# Designing a minibinder against a Pseudomonas DUF1652 protein

The surface covered by this binder lies on two helical stretches of a DUF1652 domain-containing protein from Pseudomonas and on the loops beside them. It mixes hydrophobic side chains with small polar and charged ones. The binder, an 83-residue miniprotein, faced it mainly with its second and third helices. Nothing here was measured: every structure and every effect on binding is a prediction.

Target sequence: MFLSALELRNIVESSFLPKRCQCTLSPDLKMTVKVYSDGETDQLELLKTGIDANSLNGCREIKDLINELRSDMEHQANTQTLHPDRQAL

Starting binder: SEEDELDEEDRRLLRRHGPRFAIYLVLLFELIARADRYSLEHLEEFKRRNVEVMRRVAPEEAVEHFARRMDRLIEEVRRRRAQ

Each variant added replacements to the best design so far and was compared with it.

Variant 1. E30K with H42Y was predicted to diminish binding. In the starting binder, Glu30 had grazed the target's Lys63, Asn67 and Arg70, and His42 had rested on the target's Pro18. The variant could not be placed reliably, so its contacts are unknown. A lysine might have been repelled by that positively charged patch. The starting design was kept.

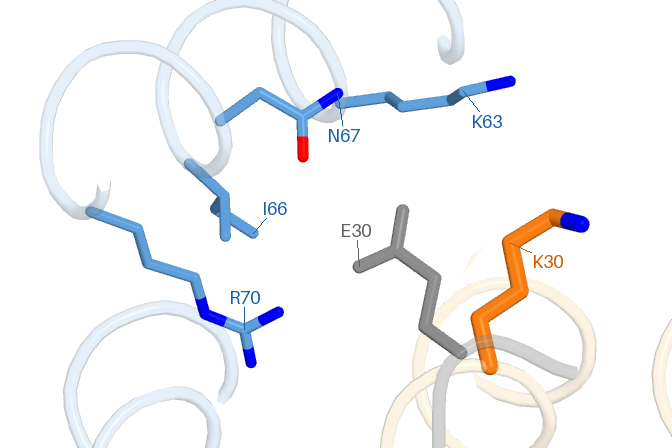
E30K beside the target's Lys63, Ile66, Asn67 and Arg70, with the old side chain in gray, the new one in orange and target residues in blue. These views use one predicted model apiece and draw its polar contacts as dashes; the text follows the consensus of the predictions, so the two can differ.

Variant 2. Pairing E30K with F46I was also predicted to diminish binding. The binder's Phe46, on helix 3, had lain against the target's Ser14, but again there was no trustworthy model of the new complex. The shared lysine was a natural suspect, although it was never tried alone. The starting design stayed.

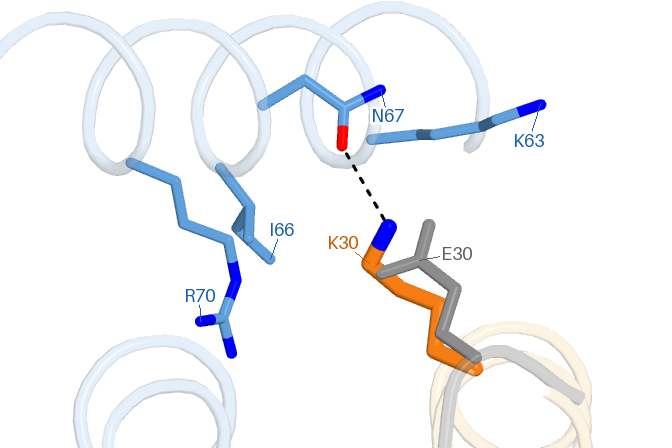
E30K with the target's Lys63, Ile66, Asn67 and Arg70.

Variant 3. Together, R20H, I23V and E30D were predicted to boost binding. On binder helix 2, His20 made a hydrogen bond to the target's Glu7 in place of the arginine's salt bridge. The smaller Val23 kept the target's Phe2, Leu3, Ile11 and Cys59 but no longer reached Ile62. Asp30 formed a salt bridge with the target's Arg70, which glutamate had only brushed, so the shorter acid may have placed its charge better. All three replacements were carried forward.

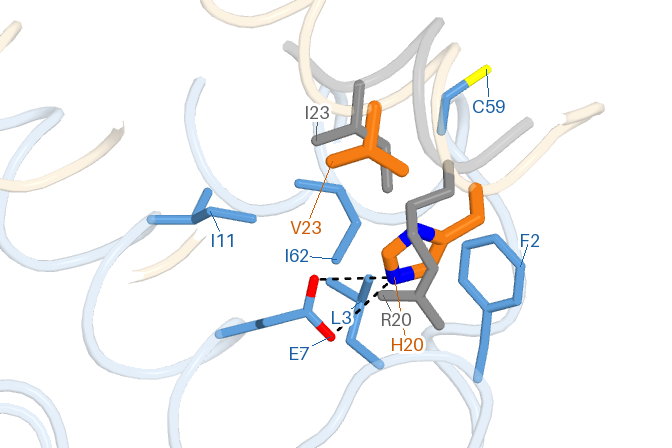
I23V and R20H among the target's Phe2, Leu3, Glu7, Ile11, Cys59 and Ile62.

Variant 4. V26M and Y38F brought a predicted boost in binding. On binder helix 2, Met26 kept valine's contacts with the target's Cys59 and Lys63 and added Ile62, as a longer, flexible hydrophobic side chain can. In a binder loop, Phe38 covered the target's Leu17 and Pro18 just as tyrosine had, suggesting that the ring sufficed there. Although the binder's Val23 lost touch with the target's Leu3, this became the best design so far.

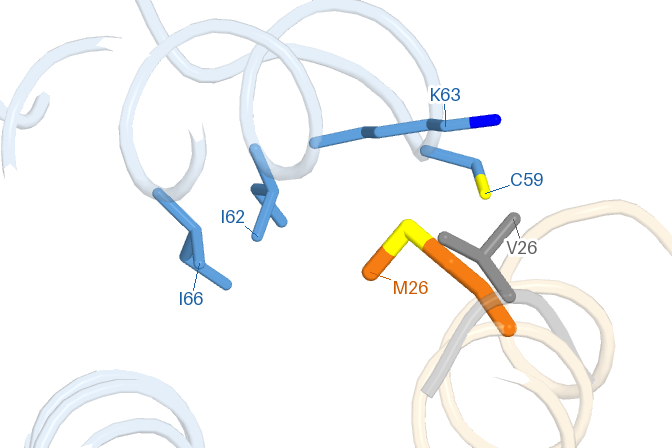
V26M next to the target's Cys59, Ile62, Lys63 and Ile66.

Variant 5. The combination of P19D and H42Q was predicted to boost binding. On binder helix 2, Asp19 settled against the target's Phe2, which proline by then only skimmed, while Gln42 made less contact with the target's Pro18 than histidine had. The binder's Leu27 gained the target's Ser14, but His20, Val23 and Met26 each gave up some hydrophobic contact. These mixed shifts did not clearly explain the gain. Both replacements were retained.

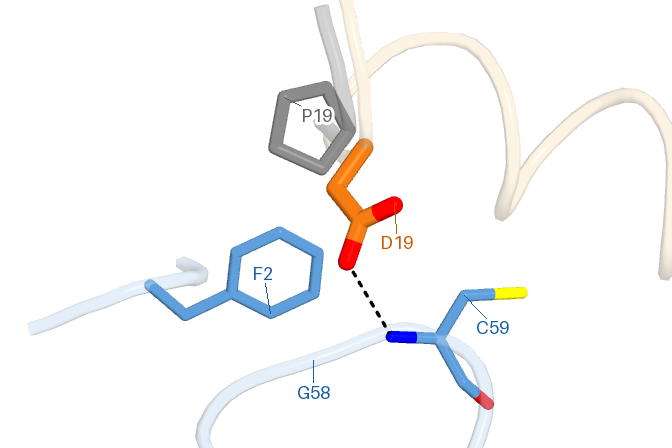
P19D near the target's Phe2, Gly58 and Cys59.

Variant 6. R49A with V57T left predicted binding about the same. On binder helix 3, alanine gave up Arg49's hydrogen bond to the target's Asn10 and its salt bridge with Glu13. Thr57 stayed against the target's Glu7, as valine had, and added a hydrogen bond to it. Either the arginine contributed little or the threonine made up for its loss. Neither replacement was kept.

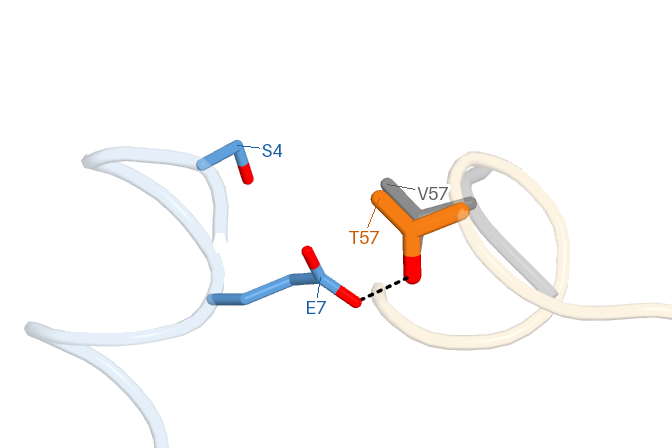
V57T with the target's Ser4 and Glu7.

Variant 7. V23R and Y24L were predicted to diminish binding sharply. The binder's Val23 had nestled against the target's Ile11 and Ile62, whereas arginine lay against Cys59 instead. Leu24 lost tyrosine's hydrogen bond to the target's Glu7 and found no lasting partner. A long, charged side chain probably fitted poorly in that hydrophobic patch, and leucine had no hydroxyl to offer the glutamate. The pair was dropped.

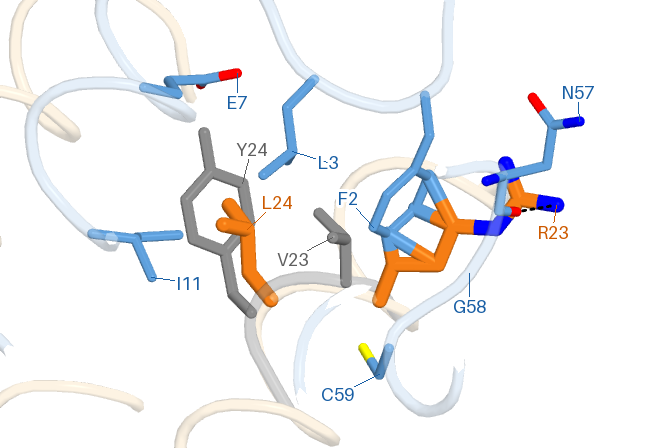
V23R and Y24L near the target's Phe2, Leu3, Glu7, Ile11 and Cys59, with the old binder laid onto the new pose.

Variant 8. Y24V with R34K was predicted to diminish binding greatly, and the modelled placement was too uncertain to read contacts from. Beforehand, the binder's Tyr24 had bonded to the target's Glu7, and Arg34 had donated hydrogen bonds to the target backbone at Ser14, Ser15 and Leu17. Lysine keeps the charge but lacks arginine's broad guanidinium group, which may have been needed to span those backbone atoms. The best design so far stood.

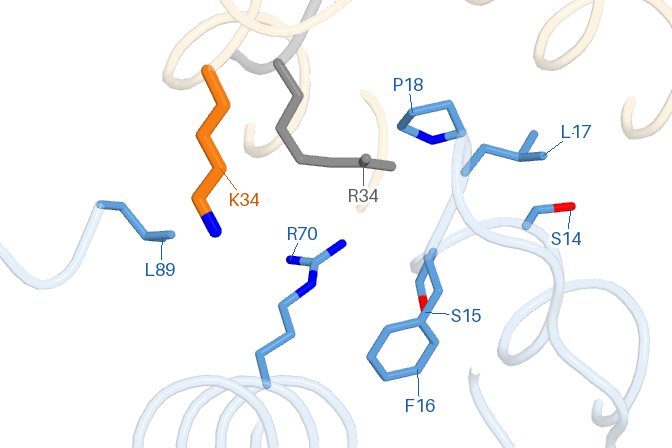
R34K by the target's Ser14, Ser15, Phe16, Leu17, Pro18 and Arg70.

Variant 9. With L27Q, D30F and Q42F, predicted binding was much diminished. The binder's residue 27 moved from the target's Ser14 to Ile11, and Phe42 met the target's Leu17 where glutamine had grazed Pro18. Phe30 leaned on the target's Arg70 but could not form aspartate's salt bridge. The binder's Arg34, though unchanged, lost its backbone hydrogen bonds, so the new hydrophobic contacts may have come at the expense of more valuable polar ones. None of the three was adopted.

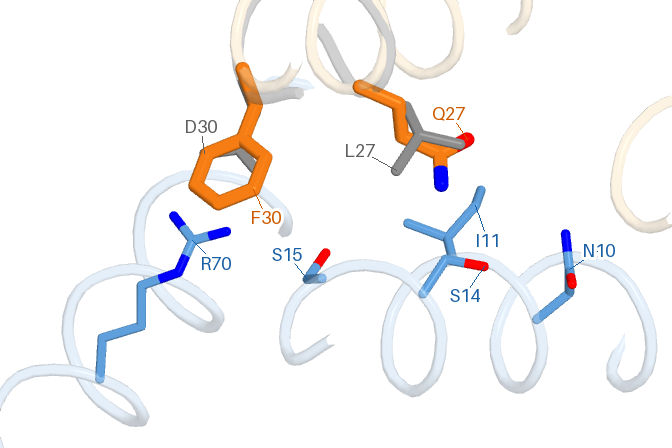
L27Q and D30F with the target's Asn10, Ile11, Ser14, Ser15 and Arg70.

Variant 10. R37Y plus N50H was predicted to diminish binding substantially. At the binder's position 37, tyrosine made fuller contact with the target's Pro18 than arginine had. On helix 3, Asn50 had hydrogen-bonded to the target's Asn10 and Ser14; histidine kept the bond to Ser14 but merely pressed against Asn10 and Ile11. The binder's Arg34 also lost its bond to the target's Ser15, and Phe46 left the target's Leu17. The ring at position 50 may have been too bulky for this polar spot, and the variant was set aside.

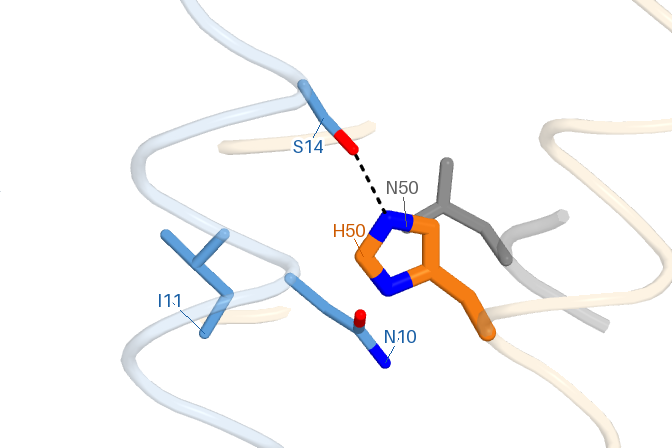
N50H facing the target's Asn10, Ile11 and Ser14.

Variant 11. F29A and V57D were predicted to boost binding. The binder's residue 29 had no consistent target contact before or after. Asp57 stayed against the target's Glu7, as valine had, and added close contact and a hydrogen bond with Ser4, perhaps enough to offset putting two acids side by side. Elsewhere, the binder's Asp19 gained the target's Gly58 and Cys59, and His20 regained Leu3. The share of each replacement was unclear, and both went forward.

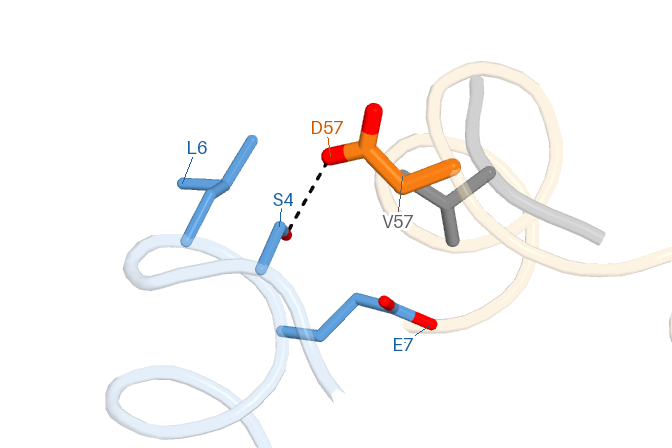
V57D beside the target's Ser4, Leu6 and Glu7.

Variant 12. For D19P with R49H, the prediction was greatly diminished binding. The binder's Asp19 had touched the target's Phe2, Gly58 and Cys59 and hydrogen-bonded to the Cys59 backbone; proline kept only Phe2. His49 held the bond to the target's Asn10 but lost the salt bridge with Glu13. Since variant 6 had shed that bridge without a net cost, losing Asp19 seemed the likelier cause. The best design so far was unchanged.

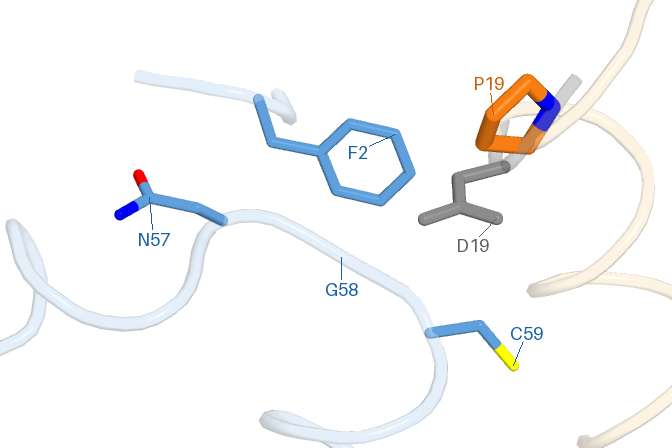
D19P with the target's Phe2, Asn57, Gly58 and Cys59.

Variant 13. H20N and A58K were predicted to diminish binding. The binder's Asn20 bonded to the backbone of the target's Phe2, abandoning histidine's contact with Leu3 and its hydrogen bond to Glu7. In a binder loop, Lys58 formed a salt bridge with that same Glu7, which alanine had scarcely reached. Meanwhile, the binder's Asp19 came away from the target's Gly58 and Cys59. The new bridge apparently did not repay these losses, and the pair was discarded.

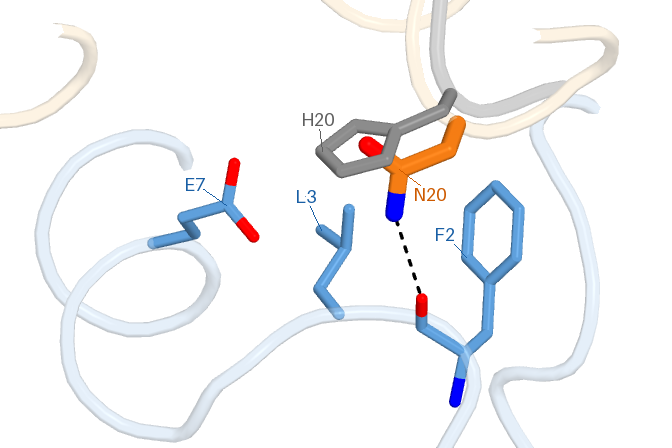
H20N next to the target's Phe2, Leu3 and Glu7.

Variant 14. Introducing L27K and N50F was predicted to diminish binding. The binder's Lys27 left the target's Ser14 for Ile11 and a hydrogen bond to Ser15, but brought a positive charge near the target's Arg70. Phe50 covered the target's Asn10, Ile11 and Ser14 without asparagine's hydrogen bonds. Charge repulsion and covered, unpaired polar groups could both have contributed. Neither replacement was carried on.

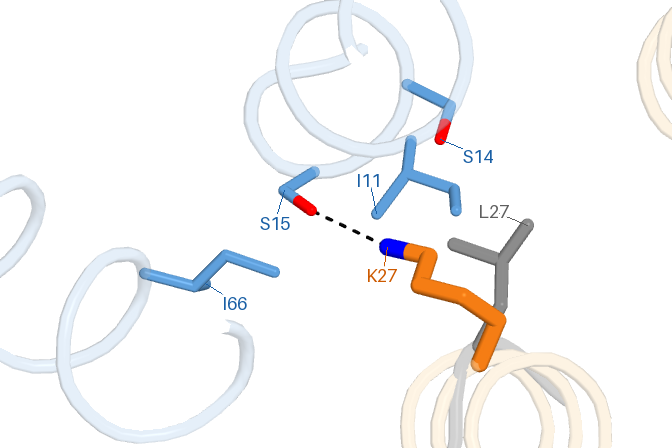
L27K among the target's Ile11, Ser14, Ser15 and Ile66.

Variant 15. L27Y, V53I and A58I were predicted to diminish binding by a wide margin. The binder's Tyr27 added hydrogen bonds to the target's Asn10 and Ser14 and contact with Ile11. Ile53 touched the target's Leu6, Glu7 and Asn10 just as valine had, and Ile58, like alanine, hardly met Glu7. However, the binder's His20 lost packing with the target's Leu3 and Glu7, and Val23 lost Ile11. The extra bulk may have pushed helix 2 out of its seat. The variant was not kept.

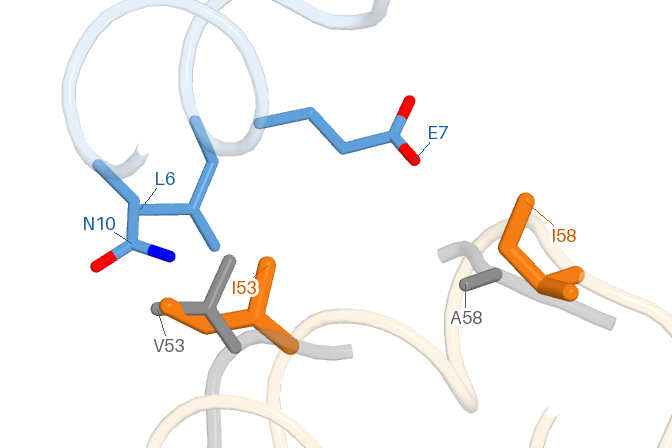
V53I and A58I near the target's Leu6, Glu7 and Asn10.

Variant 16. D30L, R34N and F46L were predicted to diminish binding severely. The binder's Leu30 touched the target's Ser15 in place of the salt bridge with Arg70. Asn34, probably too short, made none of arginine's backbone hydrogen bonds, and Leu46 kept the target's Leu17 but lost Ser14. Farther away, the binder's Asp19 let go of the target's Cys59. With so much lost at once, no single cause stood out, and all three replacements were dropped.

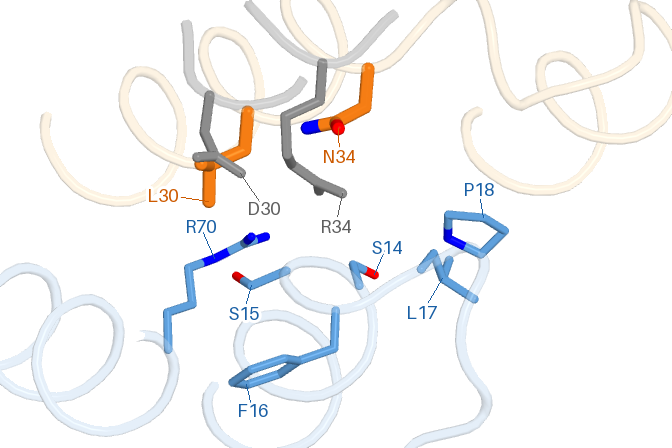
R34N and D30L with the target's Ser14, Ser15, Phe16, Leu17, Pro18 and Arg70.

The best design overall was variant 11, which carried P19D, R20H, I23V, V26M, F29A, E30D, Y38F, H42Q and V57D. It was predicted to bind far better than the starting design, and its interface was modelled with confidence.

Final binder: SEEDELDEEDRRLLRRHGDHFAVYLMLLADLIARADRFSLEQLEEFKRRNVEVMRRDAPEEAVEHFARRMDRLIEEVRRRRAQ

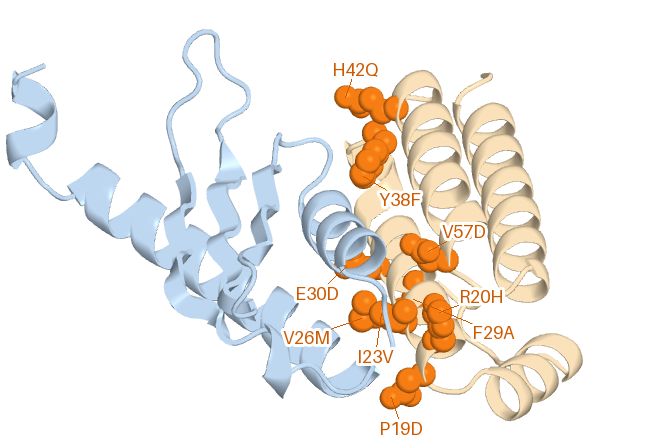
The whole final complex, with the target in pale blue, the binder in pale orange and side chains that differ from the start as orange spheres.

Because replacements always came in groups, what this target wants must be inferred. On binder helix 2, the predictions favored compact Val23 in the target's hydrophobic patch of Phe2, Leu3, Ile11, Cys59 and Ile62, flanked by hydrophobic Met26 and Leu27. Around that core they favored well-placed polar groups: Asp19 at the target's Cys59 backbone, His20 and Tyr24 bonding to its Glu7, Asp30 opposite its Arg70, and Arg34 reaching its backbone at Ser14, Ser15 and Leu17.

Beyond that helix, the predictions favored aromatic binder residues at 38 and 46 over the target's Leu17, and small, polar Asn50 bonding to its Asn10 and Ser14. They also favored the binder's Val53 against the target's Leu6, Glu7 and Asn10, and Asp57 bonding to its Ser4. The salt bridge from the binder's Arg49 looked more negotiable.

The predictions argued against positive charge at binder positions 23, 27 and 30, rings at 27, 42 and 50, a return to proline at 19, and giving up Tyr24, Asp30 or Arg34. New contacts were often not enough when the existing ones around them were disturbed.